# A minibinder for an RNA-binding S4 domain-containing protein

The target was an RNA-binding S4 domain-containing protein from Bursaphelenchus.

Target sequence: MSRSFLSNLFLPQTSKFRYYAKEVEFSVPKEITIKVPSRRLDTVLKRTSNIGTTALEKSLSRGLIRVNYEVFNKKSYNVEPGDIIELWLAPLQDNVDLAKVHNVEVVDYEIKPDNYHILVQVDKELVVQNWRREEV

Starting binder sequence: NEQEERDEALLNAAYLAMRLHQISPSEELIQEAMALVEAATGEKYKNQAQRYANQTKKLMKVYRKKKAQ

Predicted structure:
Amino acid sequence: MSRSFLSNLFLPQTSKFRYYAKEVEFSVPKEITIKVPSRRLDTVLKRTSNIGTTALEKSLSRGLIRVNYEVFNKKSYNVEPGDIIELWLAPLQDNVDLAKVHNVEVVDYEIKPDNYHILVQVDKELVVQNWRREEV
Amino acid sequence: NEQEERDEALLNAAYLAMRLHQISPSEELIQEAMALVEAATGEKYKNQAQRYANQTKKLMKVYRKKKAQ
């Protein structure tokens, strides 16, 4: 192992990475298939996070939902492979500049006679920069 | 095989670079993720590489939009 391409790519960033890695729990997302009647954003979020319709509507209006790293409020948006969906949960306990989000990556989907089979990767508590502190 | 193991490592490193960017935004991390994805050219992980390429492009777009404001 003469060299790691990661160590070469991160040389100026390694101390910054190690600092944030101490404060951040890195997890591996779980890959699951959901069987749903539509590819709508609201349908996917309800199935992957158990959020109810009222809470989902509040989350949309409060800027708690991002699609592809931008705040997004169209519940009828049909997800596409490669989409990243984030639901803001809470600031990180010891660092309010970070937040825990429910993260869903749409991997692919199949159209079935009665429904869609959507392959997703879910991380229920991914840590990201707290975008709610950026909304001003 | 050796190509598949290399591609998996490249894509894992690209994922890590994107995750670090999401915690502490850095154009260099997005650029590194893009380069790592481009290097993963084998068939086994082709779909994952396409998803990560799309994700890095989305991250760069959002990052540059913020810098322009």

All structures and changes in binding described here were predicted by computer rather than measured in the lab.

## The phenylalanine patch and the end of helix 3

In trial 1, the binder substitutions A13I and K66F were together predicted to be deleterious. On helix 1, A13 had rested against target F5, whereas isoleucine only grazed target F10. On helix 3, phenylalanine could not keep the salt bridge from K66 to target E134. The binder shifted, and its K58 and V62 lost contact with target D83 and E70, respectively.

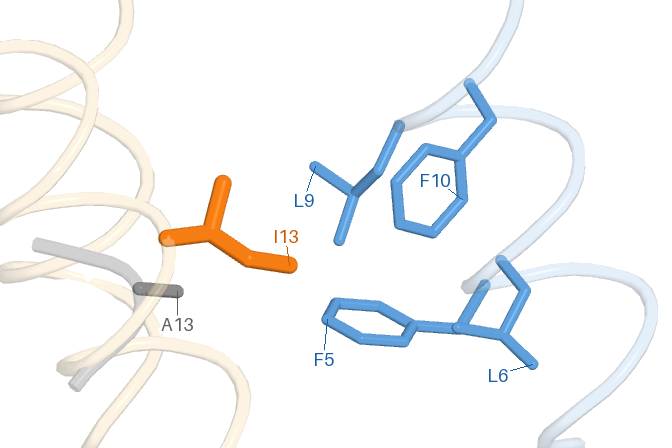
A13I near target F5, L6, L9 and F10, with the old side chain in gray, the new one in orange and target residues in blue. Here and below, any dashes link polar atoms that lie close in one sampled model; the discussion ignores those that don't recur across predictions.

Trial 2 made A17L, which was predicted to be neutral. The helix 1 alanine had touched target F10, but the larger leucine found no lasting partner, suggesting that this contact mattered little. The starting design remained the incumbent.

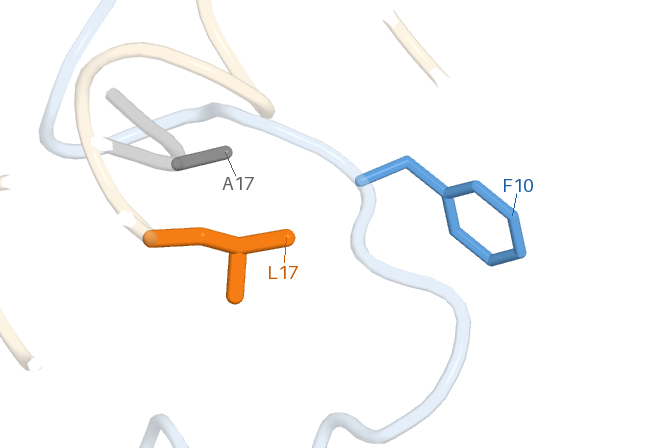
A17L beside target F10.

K66P, alone in trial 3, was predicted to be deleterious. The salt bridge to target E134 disappeared, as did the contacts with target D83 and E70 and a hydrogen bond from binder R19 to the backbone of target V127. Losing the charge may explain this, although proline also tends to disrupt helices.

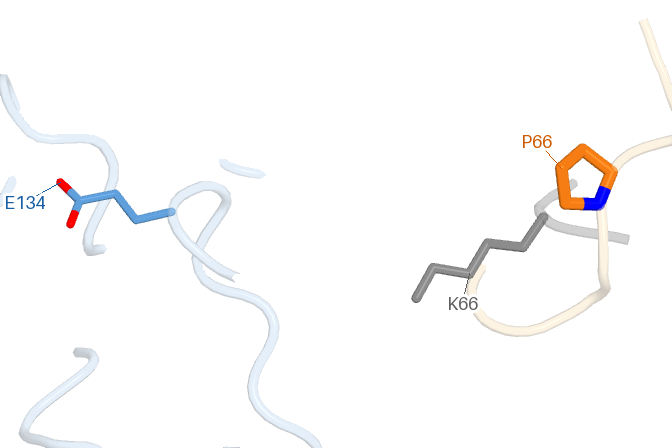
K66P with target E134.

Trial 4 paired Q55Y with K66H, and the prediction was deleterious. On helix 3, tyrosine preserved glutamine's contact with target I84 and its hydrogen bond to target E105, while H66 had no stable partner. Every design replacing K66 had shifted and broken the bridge from binder K58 to target D83, so lysine may have helped seat the starting helix.

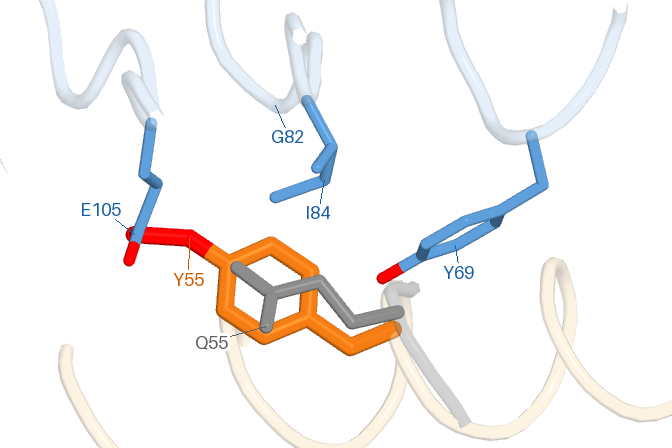
Q55Y among target Y69, G82, I84 and E105.

## Helix 2 and the face of helix 3

E32Y and V62L, combined in trial 5, were predicted to be strongly deleterious. On helix 2, E32 had lain against target F10, while tyrosine merely brushed target L9. Binder position 62 exchanged target E70 for Y69, and salt bridges from binder K58 and K65 were lost as the pose moved. This trial could not divide the blame.

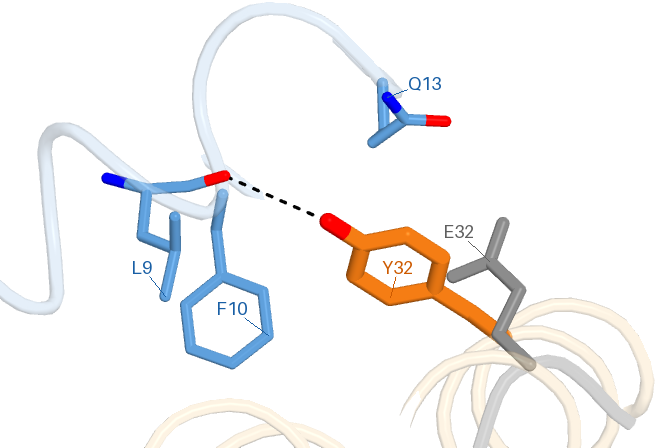
E32Y near target L9, F10 and Q13.

For trial 6, E32I with R51W, the predicted effect was strongly deleterious. The binder could not be placed reliably, leaving its new contacts unknown. Previously, E32 had touched target F10, and R51 on helix 3 had paired with target E105 while leaning on target V107. Tryptophan offered bulk but no charge for that pairing.

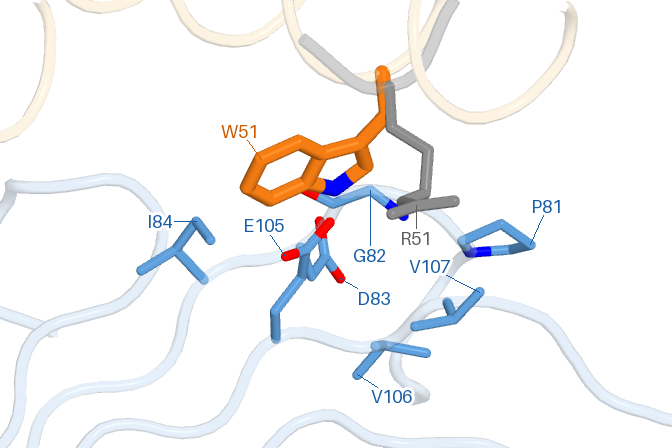
R51W laid onto the earlier design's pose, near target D83, I84, E105 and V107.

## The nonpolar face of helix 1

Trial 7 introduced L20N and I23R, a pair predicted to be neutral. Asparagine gave up leucine's contacts with target F17 and F26. I23 had met target Y20, V24, F26 and L98, whereas arginine lay against target V127 in a shifted pose. The contacts did not explain why losing so much nonpolar packing was tolerated. The incumbent stayed unchanged.

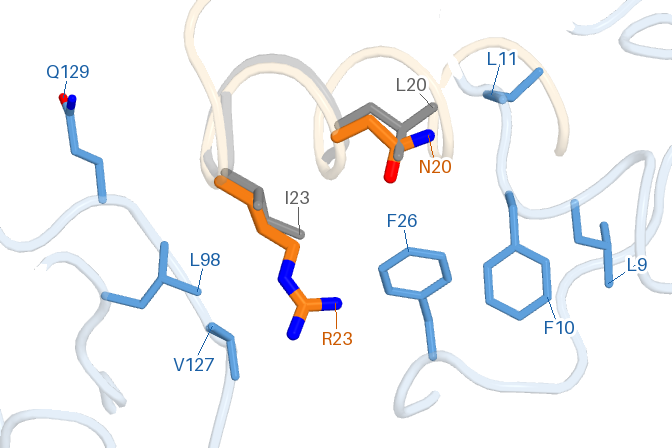
L20N and I23R with target F26, L98, V127 and Q129.

In trial 8, N12R plus A13M was predicted to be beneficial, and this design became the incumbent. Neither new side chain held a consistent target contact, although A13 had touched target F5. The binder moved so that its L16 traded target F26 for V24 and its L20 reached target Y20. The gain may thus have been indirect, and belonged to the pair.

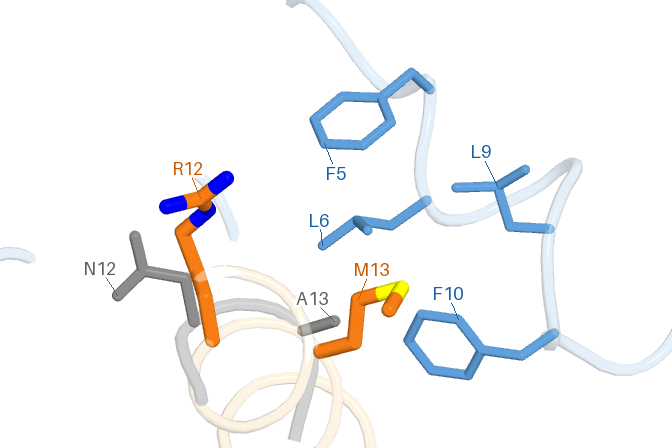
N12R and A13M near target F5, L6, L9 and F10.

## Contacts along the target's strands

R51M was predicted to be strongly deleterious in trial 9. Methionine fitted against target E105, V107 and Q121, but could not reproduce arginine's salt bridge to E105. New hydrogen bonds to the backbone of target G82 did not compensate. This single substitution suggested that filling the site was insufficient without a positive charge.

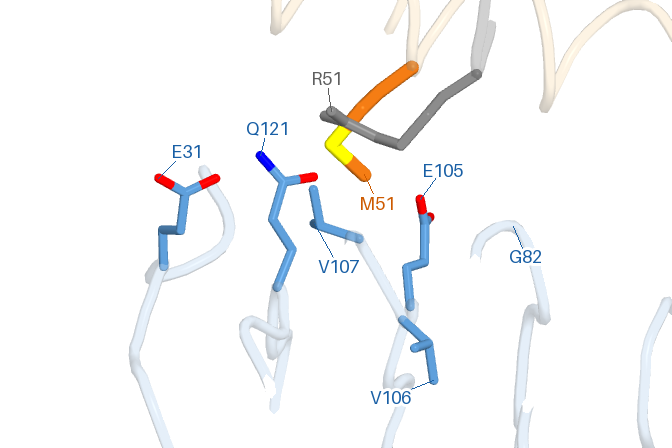
R51M among target E31, E105, V107 and Q121.

Trial 10 combined Y15M and V62R, with a strongly deleterious predicted result. On helix 1, Y15 had skimmed target P29 and L126, and methionine settled against P29. V62 had rested on target Y69 and E70. Arginine added a hydrogen bond to the former's backbone and a salt bridge to the latter, but also approached target R66. Charge repulsion or loss of the aromatic ring may have outweighed the new bonds.

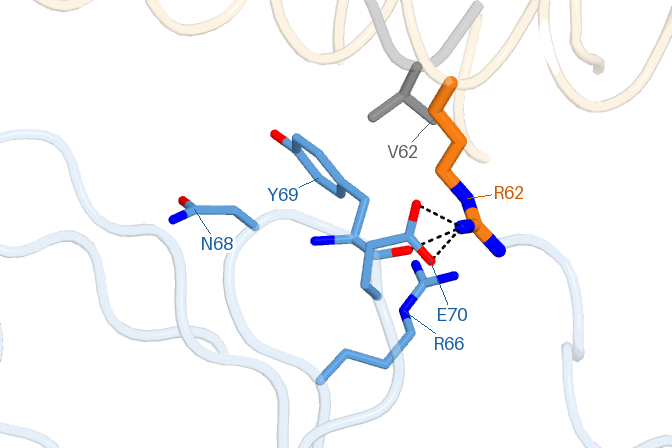
V62R beside target R66, N68, Y69 and E70.

Together, R19N and Q55T were predicted to be strongly deleterious in trial 11. R19 on helix 1 had lain along target L126 and hydrogen-bonded to the backbone of target V127, but asparagine scarcely reached either. T55 touched target Y69 instead of I84 and E105. Both replacements were plausibly too short for the original hydrogen bonds.

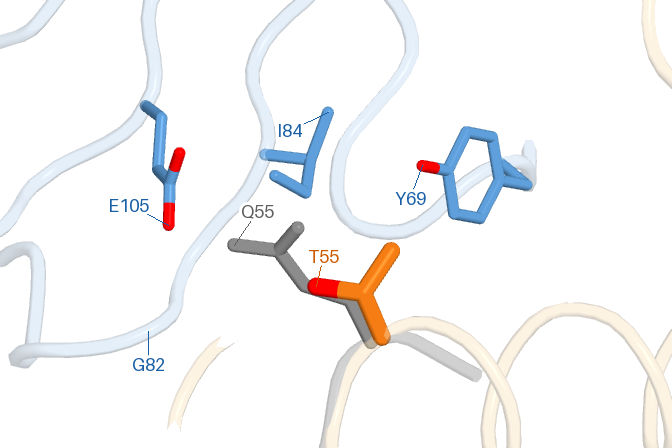
Q55T with target Y69, G82, I84 and E105.

The prediction for trial 12, E32I with R51E, was strongly deleterious. No dependable bound arrangement emerged. In the incumbent, E32 had no regular partner, whereas R51 paired with target E105. Placing an acid opposite that glutamate was a likely cause, though E32I was present in both this trial and trial 6 and could have contributed.

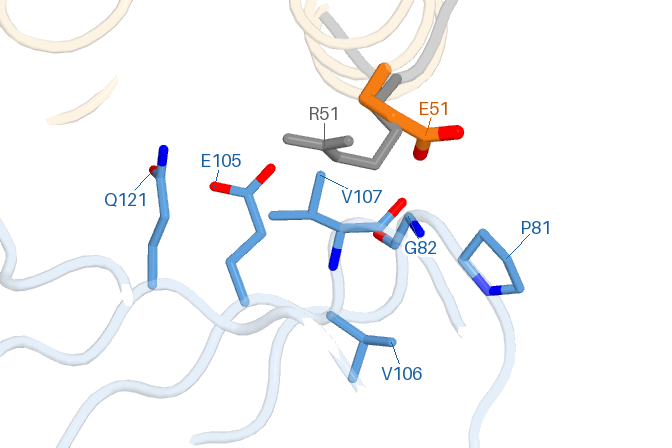
R51E near target E105, V107 and Q121.

Trial 13 tested I23V, predicted to be neutral and not carried forward. At the end of helix 1, valine kept isoleucine's contact with target L98 and added target V24, which binder L16 released. Binder E28 also gained a salt bridge to target K16. A slightly smaller branched side chain apparently served about equally well.

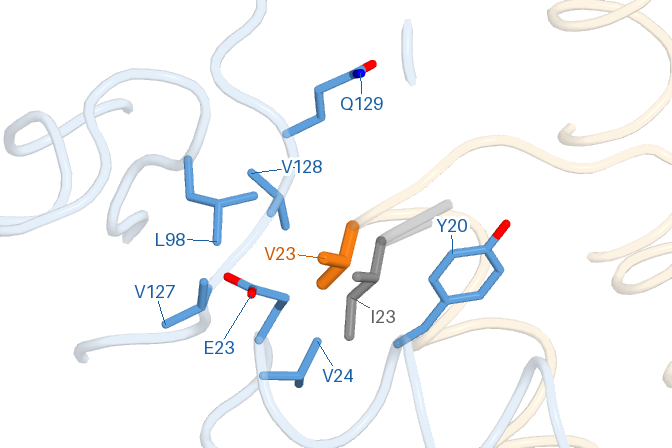
I23V among target Y20, V24, L98 and V127.

With R51H in trial 14, the predicted effect was strongly deleterious. Histidine retained contact with target V107 and hydrogen-bonded to target E105 and Q121, but the salt bridge was gone and the binder moved. Histidine is shorter than arginine and mostly uncharged. Like the tryptophan, methionine and glutamate variants, it pointed to a need for a long, positive side chain.

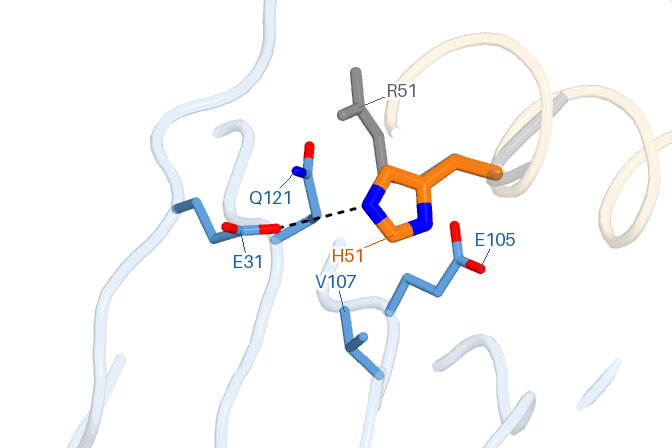
R51H with the old binder laid onto the new pose, near target E31, E105, V107 and Q121.

## The edges of the interface

G42D and K65R were jointly predicted to be beneficial in trial 15, and both entered the incumbent. Binder loop position 42 had no persistent target contact before or after, and R65 kept lysine's salt bridge to target E70. As the pose adjusted, binder Y15 met target V28 and hydrogen-bonded to target D123, while binder Q22 bonded to target Y69. These gains may have outweighed losing the bridge from binder K58 to target D83, but neither substitution could be credited alone.

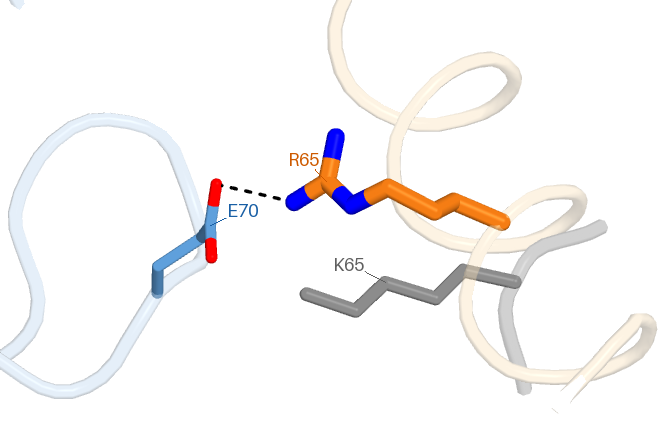
K65R beside target E70.

Trial 16 made E32Y by itself, which was predicted to be beneficial and was retained. Glutamate had only grazed target L6 and L9, and tyrosine lightly brushed target L9 and F10. An aromatic ring may suit this nonpolar patch better than a charge, though such faint contacts explained little. The loss in trial 5 therefore probably reflected V62L or the different background.

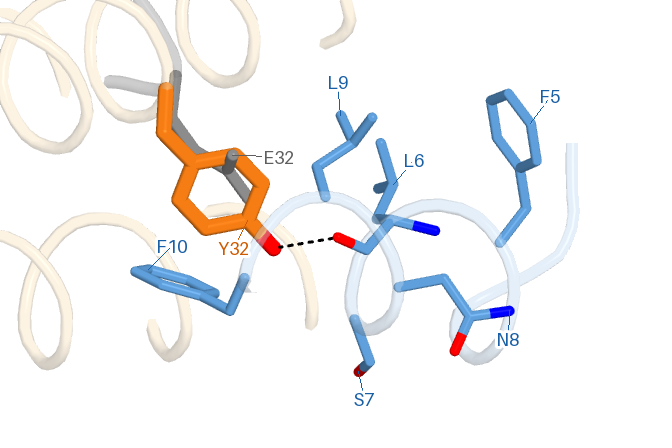
E32Y near target F5, L6, L9 and F10.

## Helix 1 and its neighboring helices

In trial 17, L10M with R12E was predicted to be strongly deleterious. M10 gained just a glancing contact with target L9, where leucine had none. R12 had by now come to rest on target F26, and glutamate lost that contact. Binder Y15 also parted from target V28 and D123. Arginine can lie favorably against an aromatic ring, which may have helped position helix 1.

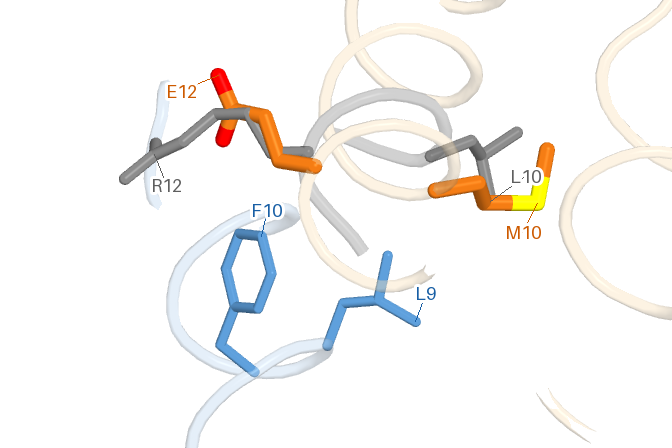
L10M and R12E with the old binder laid onto the new pose, near target L9 and F10.

Trial 18 restored two starting residues through R12N and Y32E, a change predicted to be strongly deleterious. N12 lost arginine's contact with target F26, and E32 lost tyrosine's light touch on target L9 and F10. Binder Y15 separated from target V28, P29 and D123. Both replacements of R12 thus coincided with disrupted Y15 contacts, although neither was tested alone.

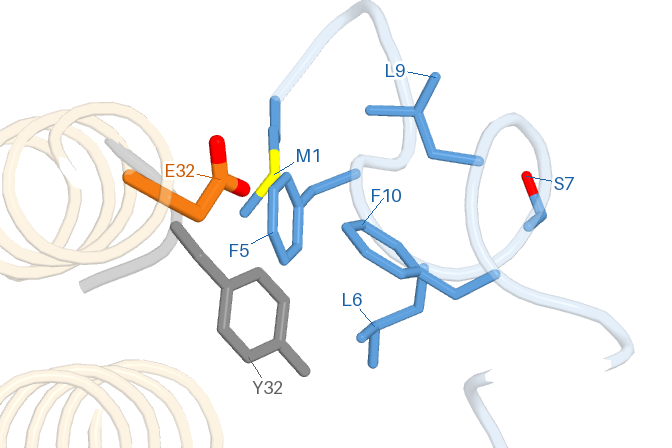
Y32E with target F5, L6, L9 and F10.

Q22V and K58G, the substitutions of trial 19, gave a strongly deleterious prediction. The variant had no trustworthy placement. Q22 had touched target V128 and shared a backbone hydrogen bond with target Q129. On helix 3, K58 had lain against target N68 and Y69, hydrogen-bonding to N68 and the backbone of target G82. Glycine removed that side chain, and both replacements favor helices less, so either could have contributed.

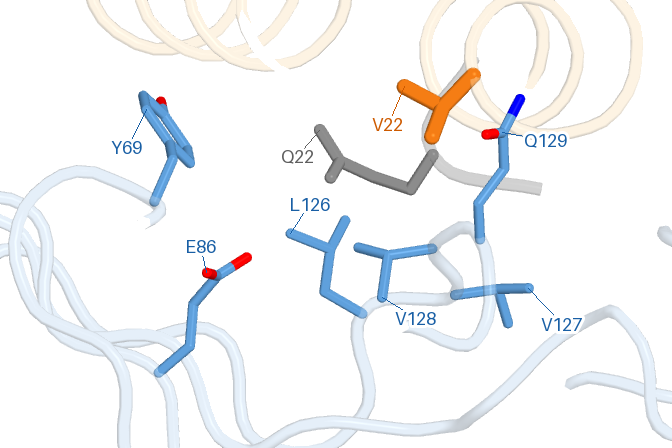
Q22V among target Y69, V127, V128 and Q129.

## The whole interface

The best design was the incumbent from trial 16, carrying N12R, A13M, E32Y, G42D and K65R. Together these were predicted to be strongly beneficial relative to the start, and the interface was modelled with confidence.

Final binder sequence: NEQEERDEALLRMAYLAMRLHQISPSEELIQYAMALVEAATDEKYKNQAQRYANQTKKLMKVYRRKKAQ

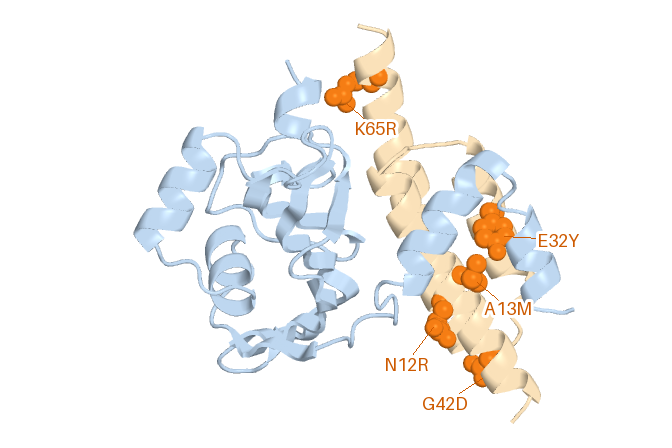
The final complex, with the target in pale blue, the binder in pale orange and side chains that differ from the start as orange spheres.

On binder helix 3, the predictions most clearly favored arginine at position 51, which finally bridged to target E31 and E105. Designs that fared well also kept a long polar Q55 reaching target E105, K58 bonding to target N68 and G82, a compact V62 against target Y69 and E70, and a positive residue at 65 facing E70. Evidence for these came from paired substitutions. Lysine was favored at 66 in the starting design, although it ended near the like-charged target R66.

On binder helix 1, the favored design placed R12 against target F26, Y15 against target V28, P29 and D123, and R19 and Q22 along the target strand from L126 to Q129. Nonpolar M13, L16, L20 and I23 covered hydrophobic target residues, though positions 17, 20 and 23 tolerated the changes tried. On helix 2, tyrosine was preferred to glutamate at 32 in the later background.

The predictions argued against neutral or acidic residues at binder position 51, even those that added contacts. More tentatively, they disfavored removing R12, shortening the side chains at 19, 55 or 58, and enlarging the one at 62, whether with leucine or with a positive charge close to target R66.